# Tuning a nanobody's CDR3 loop against PqqD

A tryptophan on a β-strand is the landmark of this site on PqqD, the peptide chaperone of pyrroloquinoline quinone biosynthesis. The starting nanobody ran its CDR3 loop along that strand and onto the neighboring helices. Every structure and outcome here came from computer prediction, with no assay behind it.

Target: MHAPRVRTVITPESRPRLGAHVRLQYDDLRGRWAVLAPEKVLWPDDISTDILKRCDGTASLYEIIAALIRDYNAPEDEIGPDVMAFLQQWSDQLLVRCEVEA

Starting nanobody: QVQLQESGGGLVQAGGSLRLSCAVSGSGFELISTDWYRQAPGKQRELVASLASTGGTYYADSVKGRFTITRDNAKNTVYLQMNSLKPEDTAVYYCHAFVRIHSPFRVYAEYWGQGTQVTVSS

Predicted complex (target, then binder):
Amino acid sequence: MHAPRVRTVITPESRPRLGAHVRLQYDDLRGRWAVLAPEKVLWPDDISTDILKRCDGTASLYEIIAALIRDYNAPEDEIGPDVMAFLQQWSDQLLVRCEVEA
Amino acid sequence: QVQLQESGGGLVQAGGSLRLSCAVSGSGFELISTDWYRQAPGKQRELVASLASTGGTYYADSVKGRFTITRDNAKNTVYLQMNSLKPEDTAVYYCHAFVRIHSPFRVYAEYWGQGTQVTVSS
């Protein structure tokens, strides 16, 4: 008997990675990146794709957000909350999973 | 999340009619289009009809004038009325939705139904 799973809350210390049955793959026909998941295909924009490419299980959200601020010259008070909300949404859909260091 | 439930397939004589239904449910998205594809044995899946949320329609040449796609907004259901059916219309028909996910960034998604068999006997 397994205990009910607790919602994973995304924090700045989280180290996200793609879910077990989720792949980020370039679609040559459409010329854009696709996220392949059970029974659906998602088409992220350029910045969402960049976020997902950085979800390798080793980079923290601190590091991901810092890189996006630098690469996109974006205000932290805009991109930080958006990245957090994006990854929380994807974690809730099991498209992303996180390991949290104790 | 988006869920698609197809119904209305079956066996029908050539010249007959069927109406397929696709109930679209879920939350956290904006529907952009609902579409019908079909796949006959040994053939590639092909787009048959499309209905944009703005009302625009598309029909493949092979079905134009015989098939009509409509939407009942109250039921969140899209219909494919198929008239003057031919044996070559025999296929598994798939509902497909193209959506914009409610997200801080622009993310689109495609969802597929499980398919419903249409068989047209001569």

Numbering is sequential along each chain, with no antibody scheme. Each round mutated the baseline, the best design up to that point.

## Round 1: Ala109→Val

The binder's Ala109 rested against Leu42 on the target's strand. With valine there, predicted affinity fell. Val109 found no stable partner, and the nanobody shifted. Its Tyr37 and Phe98 reached the target around Leu29, Arg30 and Arg32, while the loop tip lost contacts with Ile47, Asp82 and Gln89. The branched side chain probably lacked room.

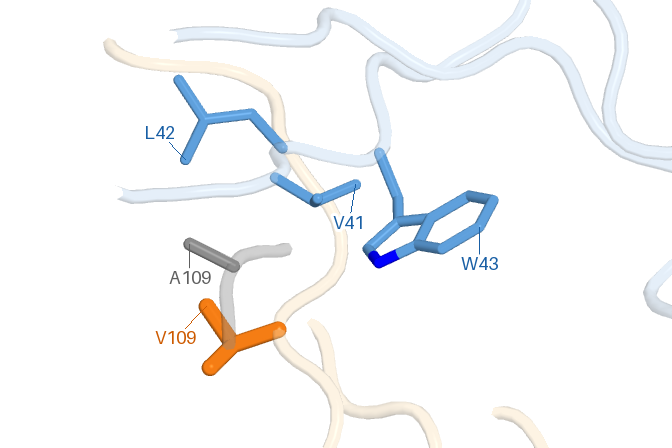
Ala109→Val near Val41, Leu42 and Trp43, with the old side chain gray, the new one orange and target residues blue. The close-ups each come from a single predicted structure, whose polar contacts are dashed; the discussion ignores those that don't recur across predictions.

## Round 2: Phe105→Gln + Arg106→Asn

The binder's Phe105 sat among the target's helical residues Ile47, Ile51, Asp82, Val83 and Phe86, while Arg106 lay against Asp45 and hydrogen-bonded to it through the backbone. Predicted affinity dropped sharply, and no reliable binding mode emerged. A polar amide likely suited that mostly hydrophobic pocket poorly, though either mutation could have contributed.

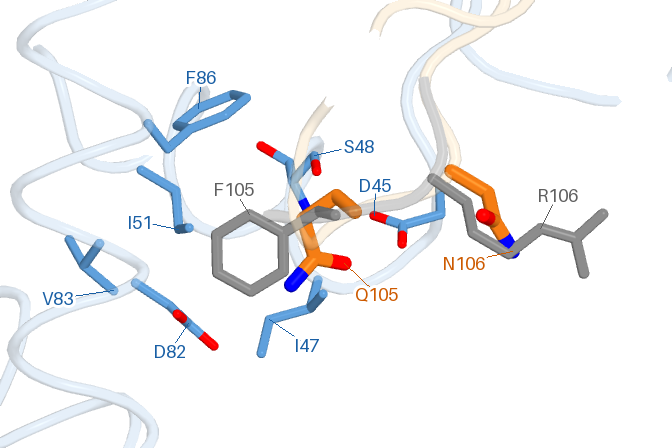
Phe105→Gln + Arg106→Asn overlaid on the earlier pose, near Asp45, Ile47, Ile51 and Phe86.

## Round 3: Ala109→Arg

Arginine replaced the binder's small methyl group facing target Leu42. The result was a large decrease in predicted affinity, with the nanobody's placement uncertain. Together with the valine result, this suggested a tight spot unsuited to a long, charged side chain.

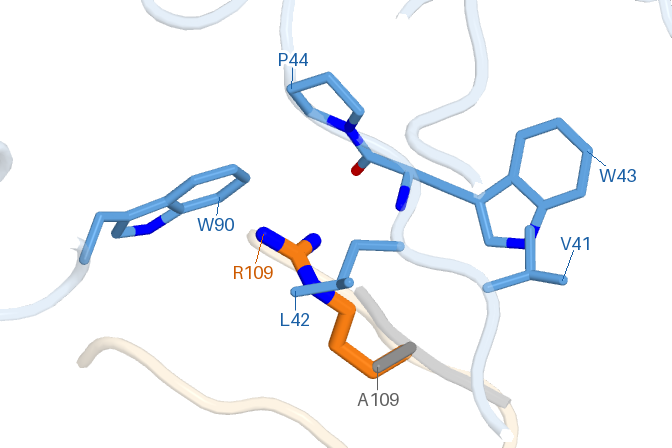
Ala109→Arg overlaid on the earlier pose, near Leu42, Pro44 and Trp90.

## Round 4: Phe105→Asn + Tyr111→Thr

These binder aromatics lay far apart along the interface, Phe105 in the helical pocket and Tyr111 against target Lys40. Predicted affinity fell steeply, leaving no trustworthy pose. Both smaller, polar replacements presumably gave up packing surface, but their effects could not be separated.

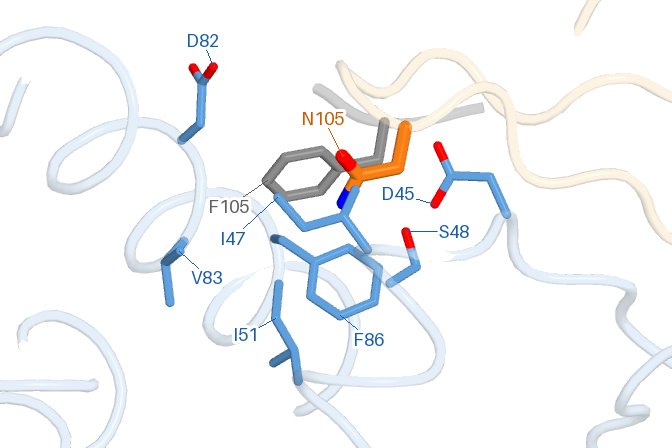
Phe105→Asn overlaid on the earlier pose, among Ile47, Ile51, Val83 and Phe86.

## Round 5: Phe105→Pro

Here the binder's Phe105, nestled between target Ile47, Ile51 and Phe86, was mutated alone. Predicted affinity decreased greatly, and the complex could not be modelled with confidence. Proline is nonpolar, but it probably could not reach into the pocket and may also have bent the loop.

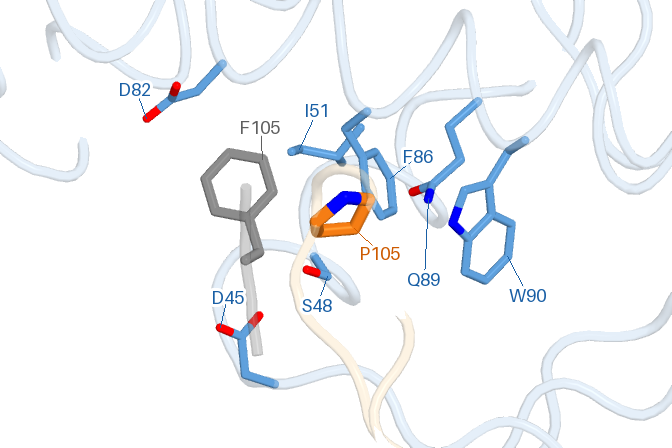
Phe105→Pro overlaid on the earlier pose, near Ile51, Asp82 and Phe86.

## Round 6: Arg106→Pro

The binder's Arg106 had met target Asp45 through packing and backbone hydrogen bonds. Proline brought a decrease in predicted affinity. It kept the packing and the backbone-to-backbone bond, but the other hydrogen bonding to Asp45 disappeared, plausibly because proline has no backbone NH to donate. A new bond from binder Ser103 to Gln89 and packing of Val107 on Trp90 did not compensate.

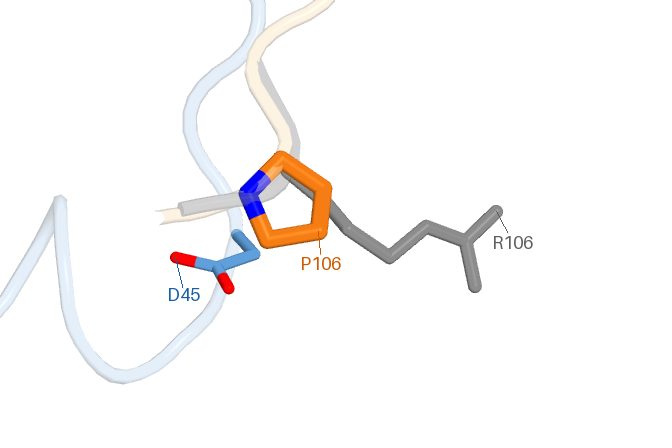
Arg106→Pro beside the target's Asp45.

## Round 7: Pro104→Asp + Val107→Ala

The binder's Pro104 lay on target Asp82, Ala85 and Phe86, and Val107 covered Leu42 and Pro44. Predicted affinity fell. Asp104 made no lasting contact, and Ala107 only grazed Trp43 and Pro44.

In the shifted pose, binder Arg106 gained a salt bridge to Asp45 and a hydrogen bond to Ser48, and Phe98 met Trp43. However, Phe105 left Ile47 and Ile51, and His102 lost its bond to Gln89. Repulsion from Asp82, reduced hydrophobic packing or both may have dislodged the loop.

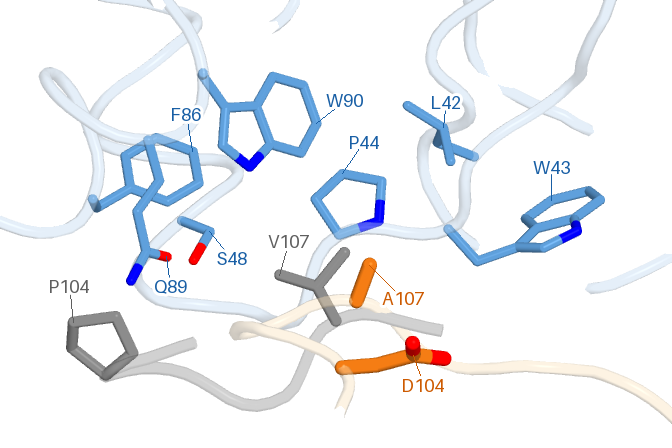
Pro104→Asp + Val107→Ala near Leu42, Trp43, Pro44 and Phe86.

## Round 8: Tyr111→Asp

The binder's Tyr111 leaned on target Lys40. Aspartate caused a steep fall in predicted affinity, and no dependable pose remained. Although it offered an opposite charge, it likely could not replace a broad ring lying along lysine's hydrocarbon stem. The target's nearby Glu39 may also have repelled it.

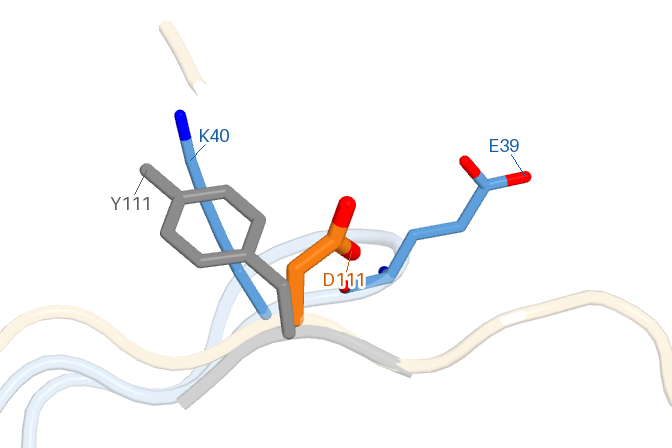
Tyr111→Asp overlaid on the earlier pose, beside Glu39 and Lys40.

## Round 9: Val107→Pro

The binder's Val107 contacted target Leu42 and Pro44, between the loop residues bonded to Asp45 and Trp43. Predicted affinity decreased markedly, with no convincing docking arrangement. Proline may have distorted the extended backbone needed for that pairing, as well as changing the packing.

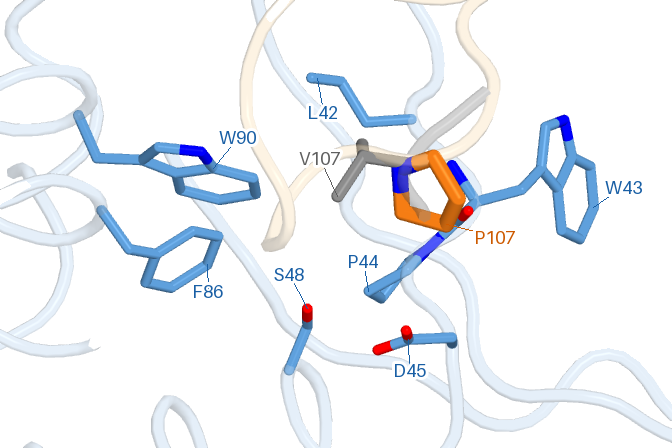
Val107→Pro overlaid on the earlier pose, near Leu42, Trp43 and Pro44.

## Round 10: Ser103→Thr + Ala109→Val

The binder's Ser103 only brushed target Phe86 and Gln89, while Ala109 sat on Leu42. Down went predicted affinity, by a wide margin, and the pose was unresolved. Valine alone had cost less in round 1, so threonine apparently added to the penalty, perhaps by crowding the loop's turn.

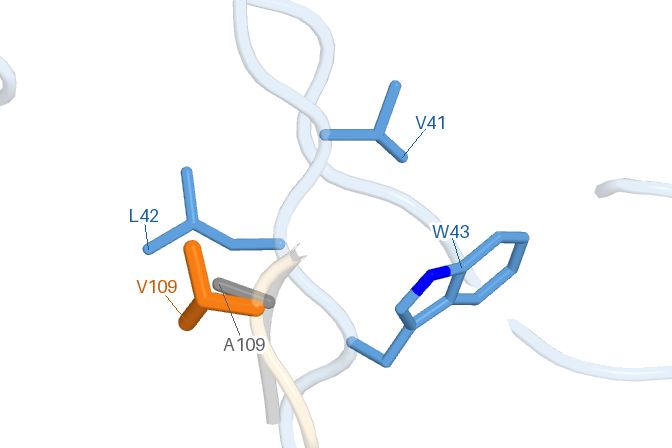
Ala109→Val overlaid on the earlier pose, near Val41, Leu42 and Trp43.

## Round 11: Ile101→Arg + Arg106→Gly

The binder's Ile101 made glancing contact with target Gln89, and Arg106 held onto Asp45. Predicted affinity fell substantially, and the binding geometry became uncertain. Glycine may have loosened the backbone facing Asp45, or the new arginine may have disturbed the loop. This pair could not distinguish the two.

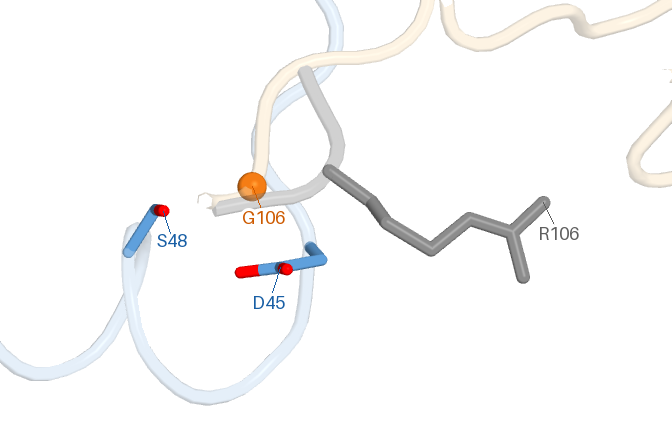
Arg106→Gly near the target's Asp45 and Ser48.

## Round 12: His102→Ser + Phe105→His

The binder's His102 hydrogen-bonded through its backbone to target Gln89, and Phe105 occupied the helical pocket. A large fall in predicted affinity followed, without a credible pose. Serine could in principle keep a backbone bond, so the smaller, more polar ring at 105 was the likelier cause, though it was not tested alone.

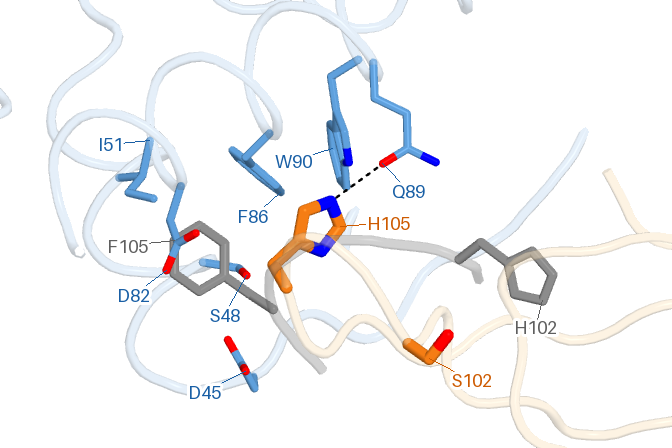
His102→Ser + Phe105→His near Ile51, Phe86 and Gln89.

## Round 13: Tyr108→Glu

The binder's Tyr108 packed against target Trp43 and paired with its backbone. With glutamate, predicted affinity rose, and this became the baseline. Glu108 kept the backbone bond and formed a salt bridge with the target's Arg32. That charge pairing apparently outweighed the lost ring contact.

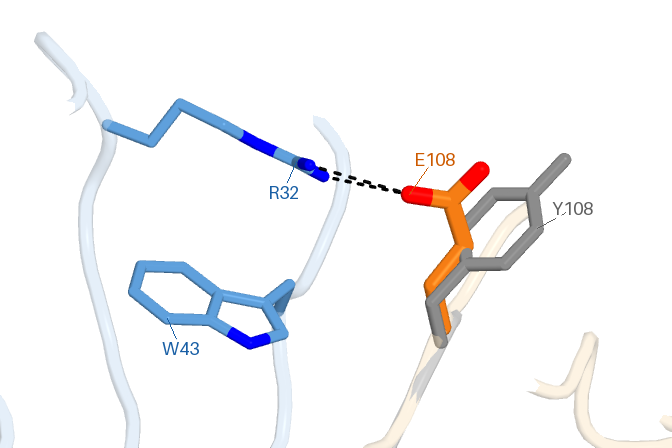
Tyr108→Glu beside the target's Arg32 and Trp43.

## Round 14: Thr54→Asp + Phe98→Leu

The binder's Thr54, in CDR2, had no consistent target contact, and Phe98, in CDR3, just skimmed Trp43. Predicted affinity increased, so both mutations joined Glu108 in the baseline. Neither new residue steadily touched the target, but binder Glu110 gained a salt bridge to Arg30 and packing against Trp43. The effect was probably indirect, and the contacts did not reveal which mutation was responsible.

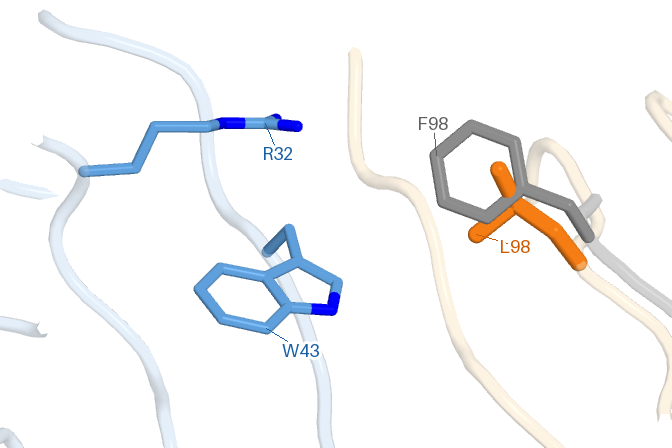
Phe98→Leu near the target's Arg32 and Trp43.

## Round 15: Phe105→Leu + Arg106→Tyr

The binder's Phe105 still spanned the helical pocket, with Arg106 against target Asp45. Predicted affinity fell heavily. Leu105 reached only Phe86, and Tyr106 kept packing and backbone pairing with Asp45 but lost the other hydrogen bonding there. Binder Ser103 gained a bond to Gln89, while Ala109 came off Leu42. Leucine seemed to underfill the pocket, although tyrosine may have shared the blame.

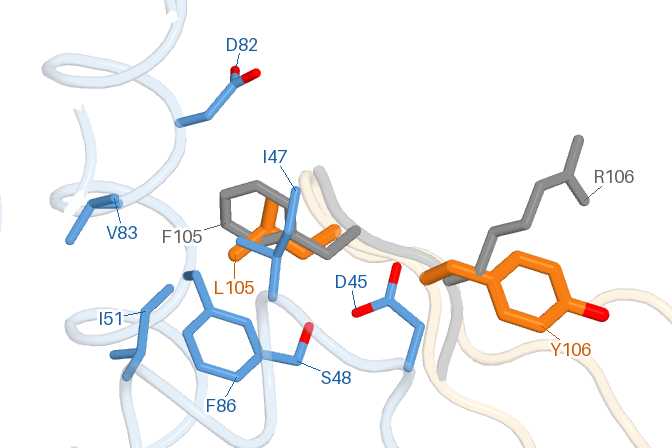
Phe105→Leu + Arg106→Tyr among Asp45, Ile47, Ile51 and Phe86.

## Round 16: Glu108→Phe

The binder's Glu108 formed a salt bridge with target Arg32 and a backbone bond with Trp43. Phenylalanine produced a large decrease in predicted affinity, and the pose could no longer be assigned reliably. Losing the charge pair likely mattered, but it does not explain everything, since tyrosine had supported a pose in the starting design.

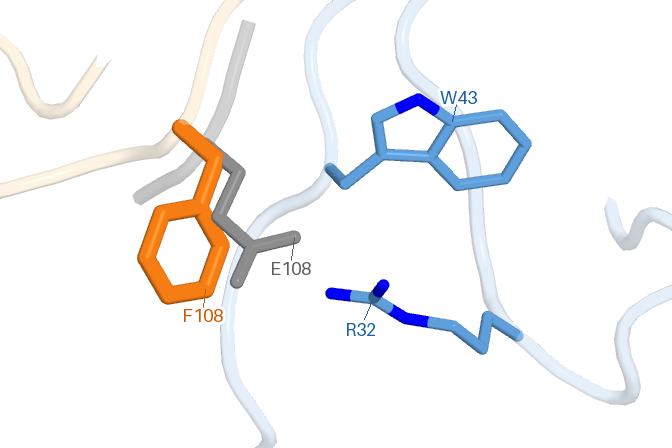
Glu108→Phe overlaid on the earlier pose, beside Arg32 and Trp43.

## The best design and what PqqD wants

The best design came from round 14 and carried Thr54→Asp + Phe98→Leu + Tyr108→Glu. Its predicted affinity exceeded that of the start, with moderate confidence in the modelled interface.

Final nanobody: QVQLQESGGGLVQAGGSLRLSCAVSGSGFELISTDWYRQAPGKQRELVASLASDGGTYYADSVKGRFTITRDNAKNTVYLQMNSLKPEDTAVYYCHALVRIHSPFRVEAEYWGQGTQVTVSS

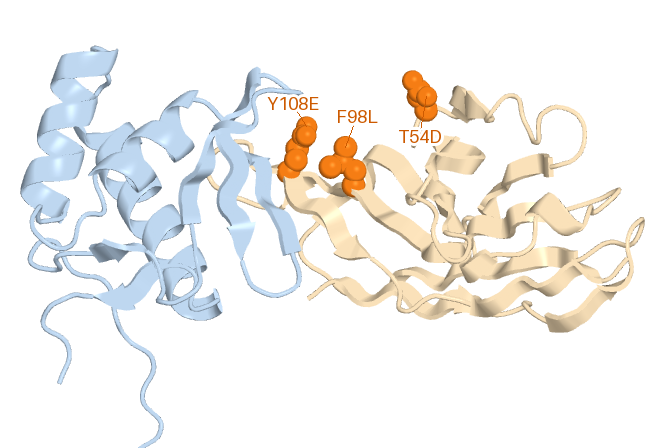
The final complex, with the target pale blue, the binder pale orange and side chains that differ from the start as orange spheres.

The predictions favored a CDR3 that pairs its backbone with the target's Val41, Trp43 and Asp45 through binder positions 110, 108 and 106, and with the Gln89 side chain through 102. At the tip, they favored Phe105 filling the pocket around Ile47, Ile51, Val83 and Phe86, with Pro104 beside it. Every variant that replaced Phe105 fared far worse, though most carried a second mutation.

Along the strand, the preferred binder residues were Arg106 against Asp45, a compact hydrophobic Val107 over Leu42, Pro44 and Trp90, a small Ala109 against Leu42, and an aromatic Tyr111 on Lys40. Acidic side chains suited 108 and 110, where they reached the target's Arg32 and Arg30. Asp54 and Leu98 were supported only as a pair.

The predictions argued against smaller or polar residues at 105, proline from 105 through 107, extra bulk at 109, and trading Glu108 for a ring or Tyr111 for aspartate. Overall, they favored adding charge pairs while keeping the hydrophobic packing at the tip and the backbone pairing intact.